Target: an ATP-binding protein from Bacteroidota, possibly a single domain of it: MPNKMSLQFGASTENLPIIRHFVQTHLRPIVADSLKVNQITVAIEELCANSILHANKEDPEKELRLELRLQGHTLHIYLYDPAPPYDLHAYPQEPRLLRADTNRPGGFGIYLIRRLIDRIDIRRRKGGSSVYHLVKELAP

Starting antibody Fv, numbered sequentially along each chain: VH: EVQLVQSGAEVKKPGSSVKVSCKASGYTFTDYFINWVRQAPGQGLEWMGEIDPNDGDPFYAQKFQGRVTITADKSTSTAYMELSSLRSEDTAVYYCARESFGITTYEGFDYWGQGTTVTVSS VL: DIQMTQSPSSLSASVGDRVTITCRISENVKGDLAWYQQKPGKAPKLLIYAADNLADGVPSRFSGSGSGTDFTLTISSLQPEDFATYYCQHDSDSATTFGQGTKLEIK

Structure prediction before any mutation:
């Protein structure tokens, strides 16, 4: 994987499969454990789904950007969100995601992401946007 | 340990510009915002703006819009604040500060530089 | 613009006293509140963030409370080293604003 890979997408749940494919395509060459690839993918998909649904209200004119960066054995994940931060604790389960994506596990909010990712930071930017920063150690 | 080390004191004439540096160490520079705050003699704290070093995107306080430029150099882990068209009321101590974040909460400015005194006199 | 008013602007108290400093925000704007201590000639030091969380290394005699427009910093048993000026700070999605400060003098 190059040092930085990014994907820009509108706030529509139709993009969740595209996000999944992007993450898996770029992680498989560098992460030998397929379970770990799946875990990271689920965490990223959950984060994006919550941003699409709750922060951006499925407005496809709202553009988000997902960025993956590898520094040594540390994977950095950035989600650039045009909306203010949403409360990750408000949605521990997301039953509606099951109807919109029948092959996807239901949304589980912060508890799922925290079990799968080593560190989560939310960077509030003046002007109303936010950056979610997830860190995962890939250690050999 | 986390440190923010600022450039030295400056004496400037009205109408000129000043550029203050803030060198960060002891942490990953691109993980935290840098803010600039000034304090005139005997006065309170005044926020000037912030920058996200990850993409170099600044946001300025309305009062300073058009006169302040905040930048960051990832290769040297250094933030800069430049204030132009200086006047006597710009005489102050200028601080850089690191902004910390939690998942759901603002965690404040947890580390500060030592301050840079800028004196504007004719 | 958001105005922040600290009360009192100055006070004197004795070692061992309970001291309360308040911070009022002119509008109930979504954002977070922090408190700082500043000693003469030094940079501010973070005491409290998100209204009621104690920052690392800060003595437990300091506490914060409040929500909405009214916030309080309390020192439960004043110590000689607590002589300083105290600032509240509100951080929102459009601005960061400091209160005017409260100067605490030890008798």
């Amino acid at each position: 994987m190059p040092n930085k890979m990014s994907l820009q997408f509108g706030a529509s749940t139709e993009n969740l499969p595209i996000i999944r494919h992007f993450v898996q395509t770029h992680l498989r060459p560098i992460v030998a454990d397929s379970l770990k690839v799946n875990q990271i993918t689920v965490a990223i998909e959950e984060l994006c789904a919550n941003s699409i649904l709750h922060a951006n209200k499925e407005d496809p004119e709202k553009e988000l950007r997902l960025e993956l960066r590898l520094q040594g054995h540390t994977l950095h994940i950035y989600l650039y969100d045009p909306a203010p931060p949403y409360d990750l604790h408000a949605y521990p389960q997301e039953p509606r995601l099951l109807r919109a994506d029948t092959n996807r596990p239901g949304g589980f909010g912060i508890y799922l992401i925290r079990r799968l990712i080593d560190r989560i930071d939310i960077r509030r930017r003046k002007g109303g946007s936010s950056v979610y920063h997830l860190v995962k150690e890939l250690a050999p | 340990e986390v440190q923010l080390v600022q450039s030295g004191a400056e004496v400037k004439k009205p109408g000129s510009s000043v550029k203050v540096s803030c060198k960060a160490s002891g942490y990953t520079f691109t993980d935290y915002f840098i803010n600039w705050v000034r304090q005139a003699p005997g006065q309170g704290l005044e926020w000037m703006g912030e920058i996200d070093p990850n993409d170099g995107d600044p946001f300025y306080a309305q009062k300073f819009q058009g006169r302040v430029t905040i930048t960051a150099d990832k290769s040297t882990s250094t933030a800069y604040m430049e204030l132009s068209s200086l006047r006597s009321e710009d005489t102050a101590v200028y601080y850089c500060a690191r902004e910390s974040f939690g998942i759901t909460t603002y965690e404040g400015f947890d580390y500060w530089g030592q301050g840079t005194t800028v004196t504007v006199s004719s | 613009d958001i105005q922040m008013t600290q009360s009192p602007s100055s006070l004197s108290a004795s070692v061992g006293d309970r001291v309360t400093i308040t911070c009022r925000i002119s509008e109930n704007v979504k954002g977070d509140l922090a408190w700082y201590q500043q000693k003469p000639g030094k940079a501010p030091k973070l005491l409290i963030y998100a209204a009621d969380n104690l920052a690392d290394g800060v003595p437990s005699r300091f506490s914060g409370s409040g929500s909405g427009t009214d916030f309080t910093l309390t020192i439960s048993s004043l110590q000689p080293e607590d002589f300083a000026t105290y600032y509240c700070q509100h951080d929102s999605d459009s601005a960061t604003t400091f209160g005017q400060g409260t100067k605490l003098e030890i008798k």

All structures and binding outcomes here are computer predictions, not measurements.

## Heavy-chain 101

Q: What does heavy-chain Phe101→Trp do in CDR-H3?

A: Predicted binding is stronger, and this mutant becomes the parent. Phe lay against target Ile122 and Arg123, whereas Trp lies against Arg123 and Arg124, where a broad ring may suit the flat, charged arginine groups. Nearby, heavy-chain Ile103 trades its contact with target Ile120 for a backbone hydrogen bond to Ile122.

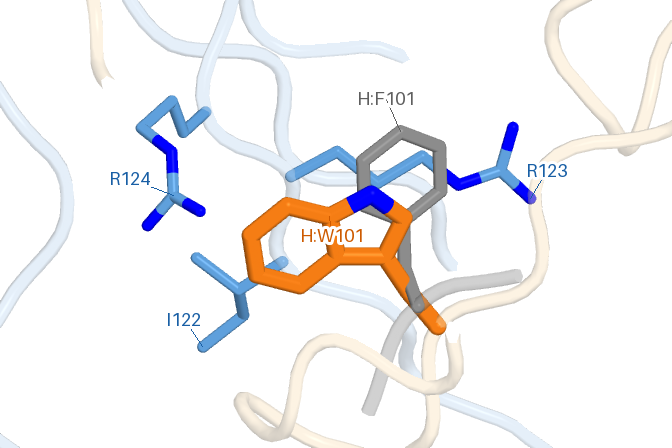
Heavy-chain Phe101→Trp beside target Ile122, Arg123 and Arg124, with the old side chain gray, the new one orange and target residues blue. These views use one predicted model apiece and draw its polar contacts as dashes; only those that persist from model to model count as bonds in the text.

## Light-chain 92 and 94

Q: How does light-chain Ser92→Tyr + Ser94→Arg fare in CDR-L3?

A: Predicted binding is far weaker. In the parent, the Ser92 backbone hydrogen-bonds to target Lys126, which Ser94 only grazes. The mutant cannot be placed reliably. Added bulk, or positive charge near a lysine, could be responsible, but the edits cannot be judged separately.

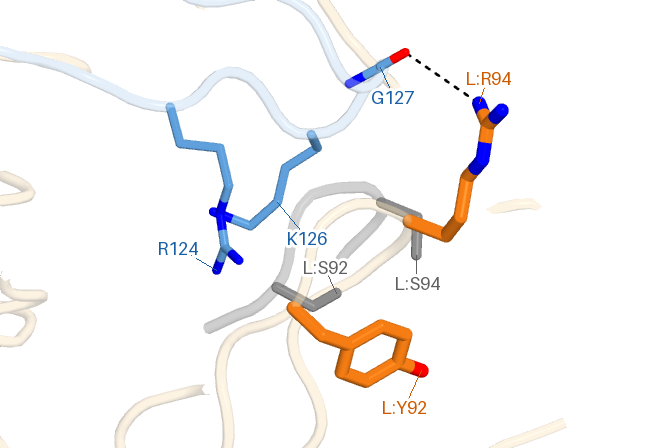
Light-chain Ser92→Tyr + Ser94→Arg near target Arg124, Lys126 and Gly127.

## Heavy-chain 54

Q: What follows from heavy-chain Asn54→His in CDR-H2?

A: The mutant is predicted to bind more weakly. Asn rests against target Tyr78 and hydrogen-bonds to Tyr80. His keeps both contacts, leans on Tyr80 and adds a hydrogen bond to Glu67, so the contacts do not explain the decline.

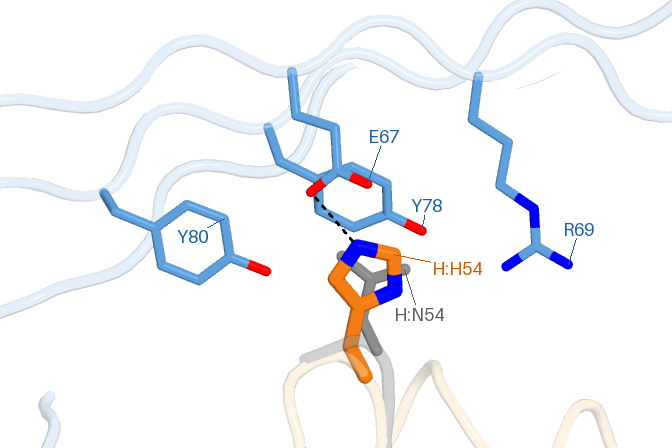
Heavy-chain Asn54→His among target Glu67, Arg69, Tyr78 and Tyr80.

## Heavy-chain 50

Q: What is the effect of heavy-chain Glu50→Thr in CDR-H2?

A: It strengthens predicted binding and is carried forward. Thr still touches target Lys126 but gives up the salt bridge that Glu made. That lysine also has an acidic partner in light-chain Asp91, so another carboxylate may cost more to strip of water than it returns.

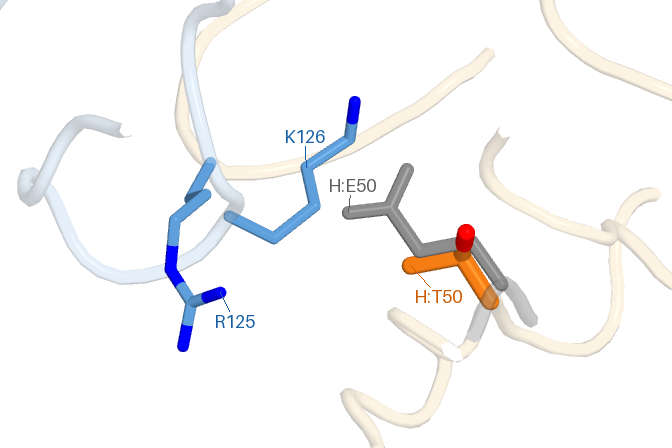
Heavy-chain Glu50→Thr beside target Arg125 and Lys126.

## Heavy-chain 33 and 102

Q: How does heavy-chain Phe33→Asn + Gly102→Asn, in CDR-H1 and CDR-H3, compare with the parent?

A: Predicted binding weakens. Phe33 spans target Arg123, Arg125 and Val131, while Asn33 offers only a hydrogen bond to Arg123. Position 102 skims target Asp121 either way. Polar contacts gained elsewhere do not rescue the mutant. Losing the ring is a plausible cause, though neither edit is tested alone.

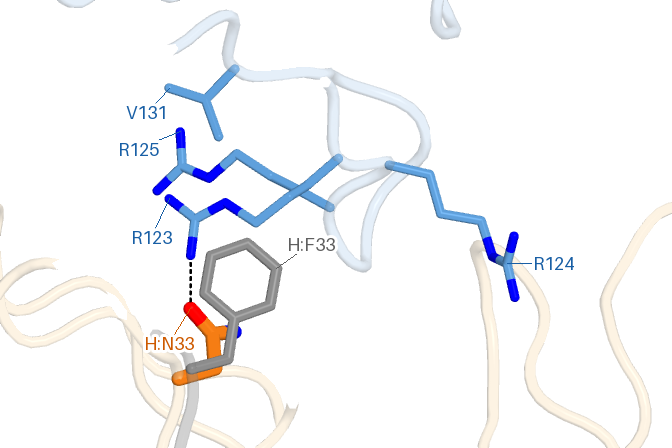
Heavy-chain Phe33→Asn with target Arg123, Arg124, Arg125 and Val131.

## Heavy-chain 31

Q: What happens with heavy-chain Asp31→Tyr in CDR-H1?

A: Weaker binding is predicted. Tyr keeps the backbone hydrogen bond to target Arg123 and the contact with His133, and it also reaches His76. However, it merely rests against Arg119, where Asp formed a salt bridge. Charge pairing seems to be worth more here than extra surface.

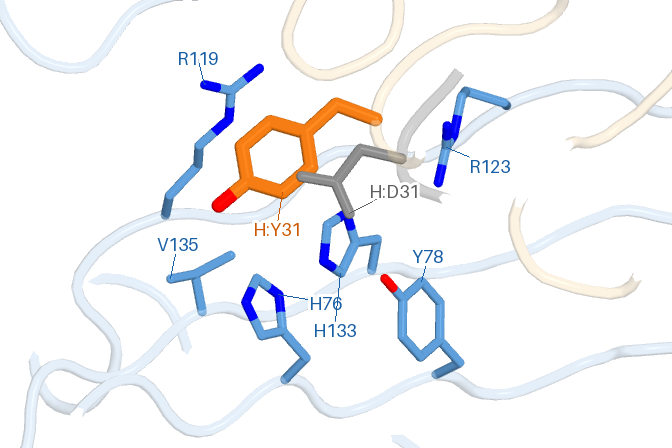
Heavy-chain Asp31→Tyr near target His76, Arg119, Arg123 and His133.

## Heavy-chain 50 again

Q: What does heavy-chain Thr50→Gln do in CDR-H2?

A: Predicted binding is about the same, and the parent keeps Thr. Both side chains sit against target Lys126. Gln is close to the original Glu in size, which suggests that the earlier gain came from removing the charge rather than shortening the side chain.

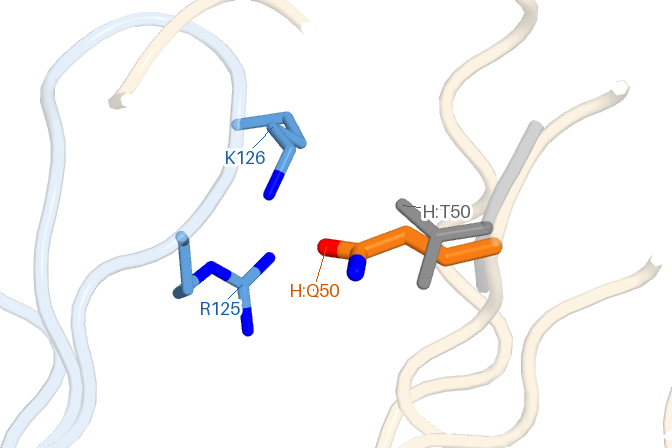
Heavy-chain Thr50→Gln beside target Arg125 and Lys126.

## Light-chain 93

Q: How does light-chain Asp93→Leu fare in CDR-L3?

A: The model predicts much weaker binding. Asp lies against target Arg124 and Gly128, and its backbone hydrogen-bonds to that of Gly127. With Leu, no dependable arrangement of the complex emerges. A branched, hydrophobic side chain may fit poorly beside this basic, glycine-rich turn.

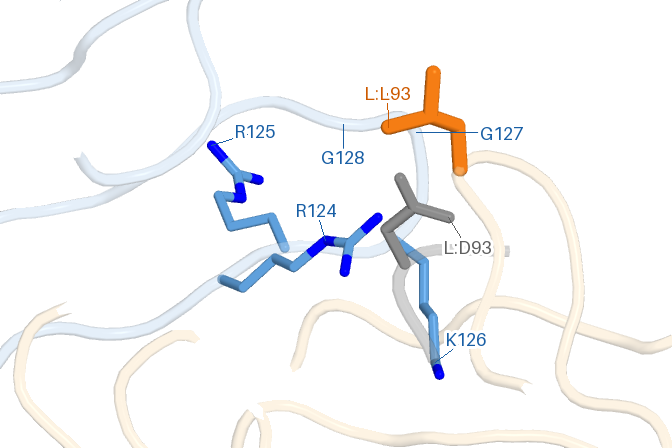
Light-chain Asp93→Leu alongside the target stretch from Arg124 to Gly128.

## Heavy-chain 54 again

Q: What comes of heavy-chain Asn54→Gln in CDR-H2?

A: Predicted binding is weaker. In the current parent, Asn hydrogen-bonds to target Glu67, Arg69 and Tyr80. Gln loses these bonds and retains only the contact with Tyr78. The amide is the same, so the extra methylene probably carries it out of position.

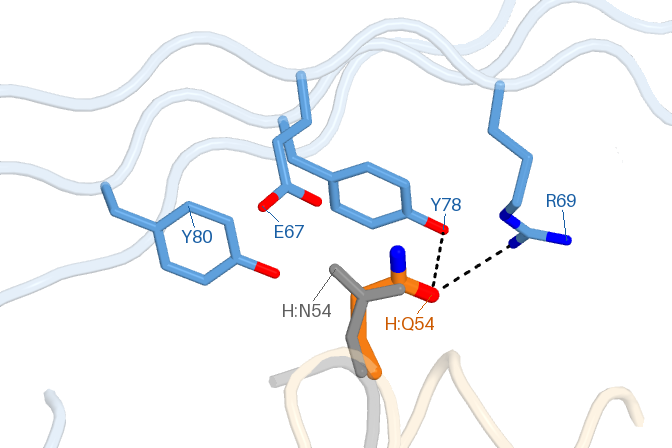
Heavy-chain Asn54→Gln among target Glu67, Arg69, Tyr78 and Tyr80.

## Heavy-chain 54 and 104

Q: What does heavy-chain Asn54→Tyr + Thr104→Ile do across CDR-H2 and CDR-H3?

A: Together the edits weaken predicted binding. Tyr54 covers target Glu67, Arg69, Tyr78 and Tyr80 but hydrogen-bonds only to Glu67. Ile104 keeps Thr's contact with target Ile122 and extends to Pro85, Asp87 and Leu88. The result fits a preference for compact Asn at 54, although the share due to Ile104 is unknown.

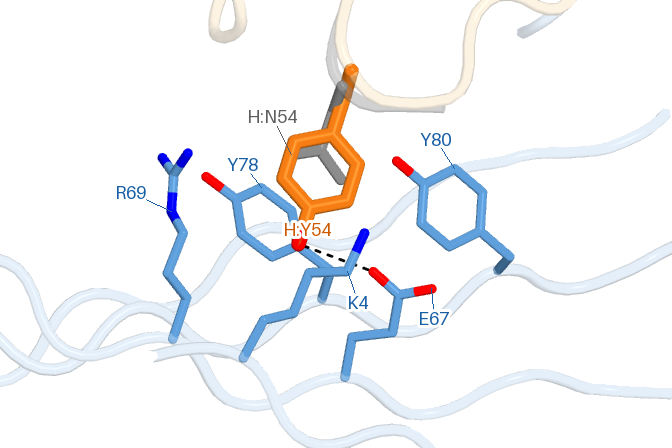
Heavy-chain Asn54→Tyr near target Glu67, Arg69, Tyr78 and Tyr80.

## Heavy-chain 59

Q: What is the result of heavy-chain Phe59→Asp in CDR-H2?

A: Predicted binding becomes far weaker. Phe lies across target Lys126 and Gly127, whereas Asp touches only the lysine and forms no salt bridge with it. Heavy-chain Thr50 also loses touch with Lys126. The ring probably gives this target turn a flat support that a small acid cannot.

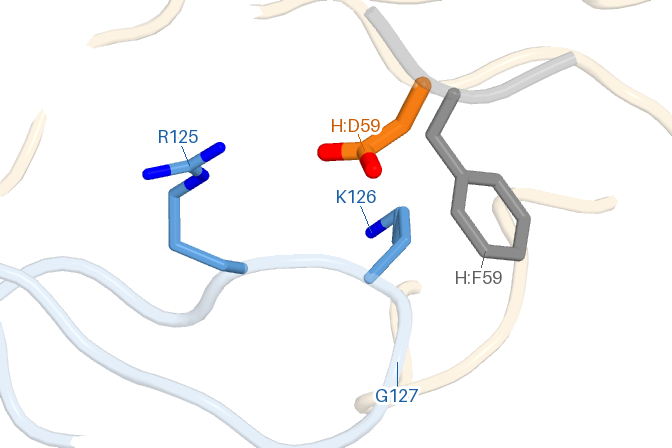
Heavy-chain Phe59→Asp beside target Arg125, Lys126 and Gly127.

## Heavy-chain 59 again

Q: And what about heavy-chain Phe59→Leu?

A: This mutant is also predicted to bind much more weakly. The model cannot settle on a placement, so no new contacts can be read. With both Asp and Leu falling short, target Lys126 and Gly127 appear to need the ring's shape as well as a nonpolar surface.

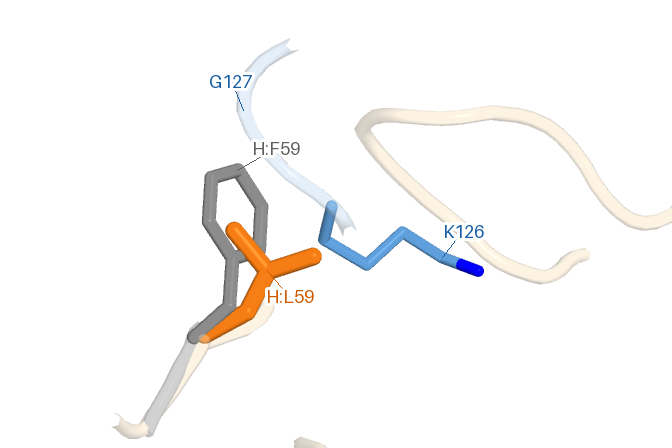
Heavy-chain Phe59→Leu, laid onto the parent's pose, with target Lys126 and Gly127.

## Heavy-chain 101 again

Q: How does heavy-chain Trp101→Asp fare in CDR-H3?

A: Far weaker binding is predicted. The ring's contacts with target Arg123 and Arg124 vanish, and Asp ends up near the likewise negative target Asp121. The antibody shifts, breaking the salt bridges from heavy-chain Asp31 to target Arg119 and from light-chain Asp32 to target Arg124. Despite the nearby arginines, this position seems to want aromatic surface rather than negative charge.

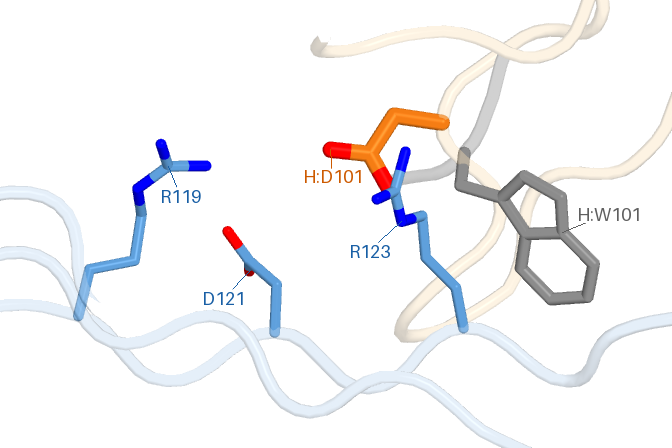
Heavy-chain Trp101→Asp near target Arg119, Asp121 and Arg123, with the parent laid onto the mutant's pose.

## Heavy-chain 103 and 104

Q: What follows from heavy-chain Ile103→Gly + Thr104→Gln in CDR-H3?

A: Predicted binding is stronger, and both edits enter the parent. Gly103 gives up Ile's contact with target Arg114, keeps the backbone pairing with Ile122 and adds a backbone hydrogen bond to Asp121. Gln104 stays against target Ile122 and also hydrogen-bonds to the backbone of Tyr86. Glycine may help the loop settle against the strand while Gln reaches farther than Thr, but the credit belongs to the pair.

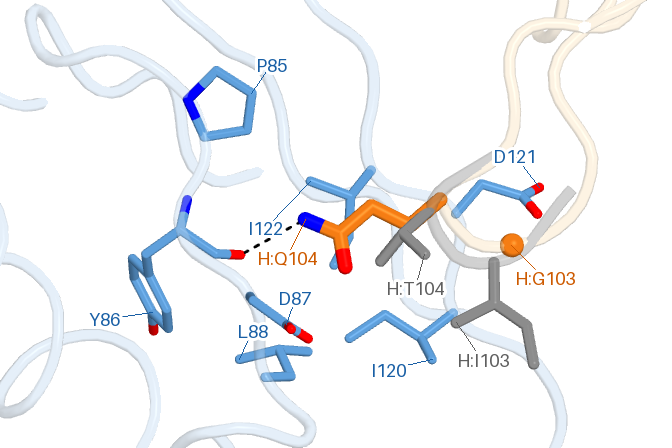
Heavy-chain Ile103→Gly + Thr104→Gln with target Tyr86, Asp121, Ile122 and their neighbors.

## Light-chain 91

Q: What does light-chain Asp91→Glu do in CDR-L3?

A: It weakens predicted binding. Glu preserves the salt bridges to target Arg124 and Lys126, but the backbone hydrogen bond to Arg124 disappears. Light-chain Thr96 gains a hydrogen bond to target Lys126 without making up the difference. The longer acid may nudge the loop out of place.

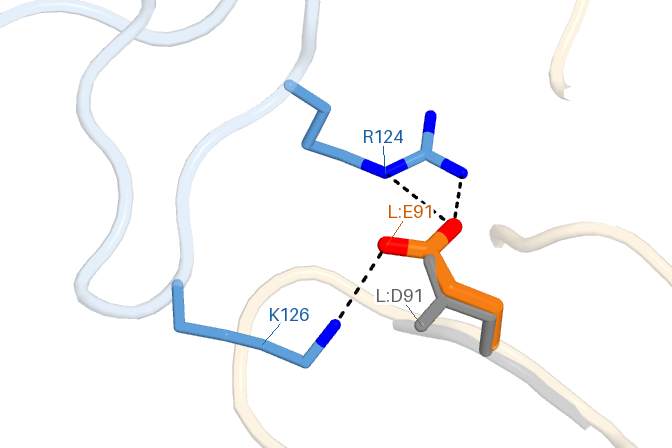
Light-chain Asp91→Glu with target Arg124 and Lys126.

## Light-chain 92

Q: What is the effect of light-chain Ser92→Glu in CDR-L3?

A: Predicted binding is essentially unchanged, so Ser stays. Both residues hydrogen-bond to target Lys126 through their backbone, and Glu gains no salt bridge. An added acid apparently earns little without a partner.

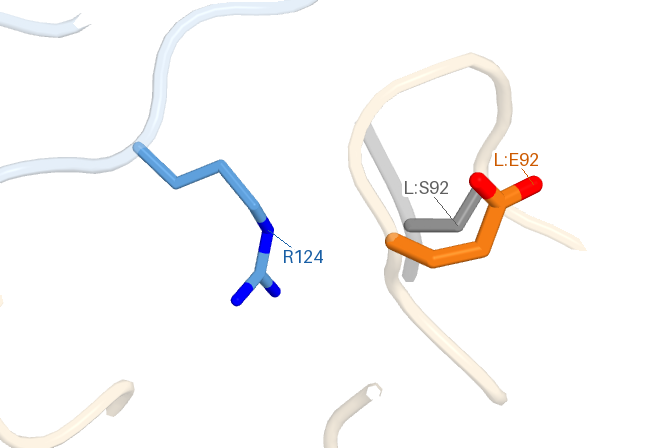
Light-chain Ser92→Glu near target Arg124.

## Light-chain 94

Q: How does light-chain Ser94→Met compare with the parent in CDR-L3?

A: The two are predicted to bind about equally, and the edit is not kept. Ser only brushes target Lys126, while Met settles against Gly127. The position seems to have room for a longer neutral side chain but little to gain from it.

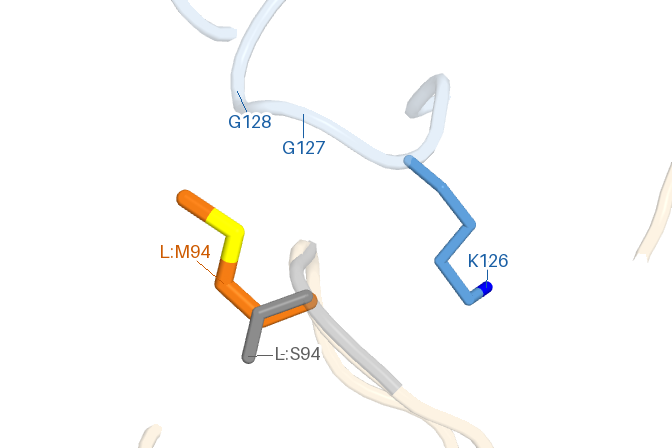
Light-chain Ser94→Met beside target Lys126, Gly127 and Gly128.

## The best design and what the target wants

The best design carries heavy-chain Glu50→Thr + Phe101→Trp + Ile103→Gly + Thr104→Gln, with the light chain unchanged. It has a confidently modelled interface and far stronger predicted binding than the starting antibody.

Its sequence: VH: EVQLVQSGAEVKKPGSSVKVSCKASGYTFTDYFINWVRQAPGQGLEWMGTIDPNDGDPFYAQKFQGRVTITADKSTSTAYMELSSLRSEDTAVYYCARESWGGQTYEGFDYWGQGTTVTVSS VL: DIQMTQSPSSLSASVGDRVTITCRISENVKGDLAWYQQKPGKAPKLLIYAADNLADGVPSRFSGSGSGTDFTLTISSLQPEDFATYYCQHDSDSATTFGQGTKLEIK

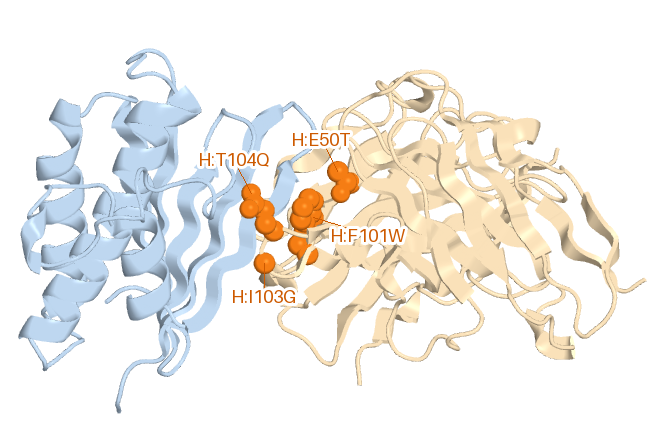
The whole final complex, with the target pale blue, the antibody pale orange and side chains that differ from the start as orange spheres.

The interface centers on the target's arginine-rich strand and turn, from Arg119 to Gly127. The predictions favor aromatic rings along it: heavy-chain Trp101 against target Arg123 and Arg124, heavy-chain Phe59 over target Lys126 and Gly127, and probably heavy-chain Phe33 against target Arg123, Arg125 and Val131.

They also favor short acids in particular places. Heavy-chain Asp31 pairs with target Arg119, light-chain Asp91 pairs with target Arg124 and Lys126, and light-chain Asp93 lines the turn. Heavy-chain Asp52, Asp55 and Asp57 bridge to target Arg125, and light-chain Asp32 to target Arg124, though these are never varied.

Neutral residues are preferred at several other sites: Thr or Gln at heavy-chain 50, Asn at heavy-chain 54 for target Glu67, Arg69 and Tyr80, and heavy-chain Gly103 with Gln104 for target Asp121, Ile122 and Tyr86.

The predictions argue against giving up the rings, enlarging heavy-chain Asn54 or light-chain Asp91, putting Tyr at heavy-chain 31 or Leu at light-chain 93, and combining light-chain Tyr92 with Arg94. Basic as this target surface is, they also disfavor acids at heavy-chain 50, 59 and 101.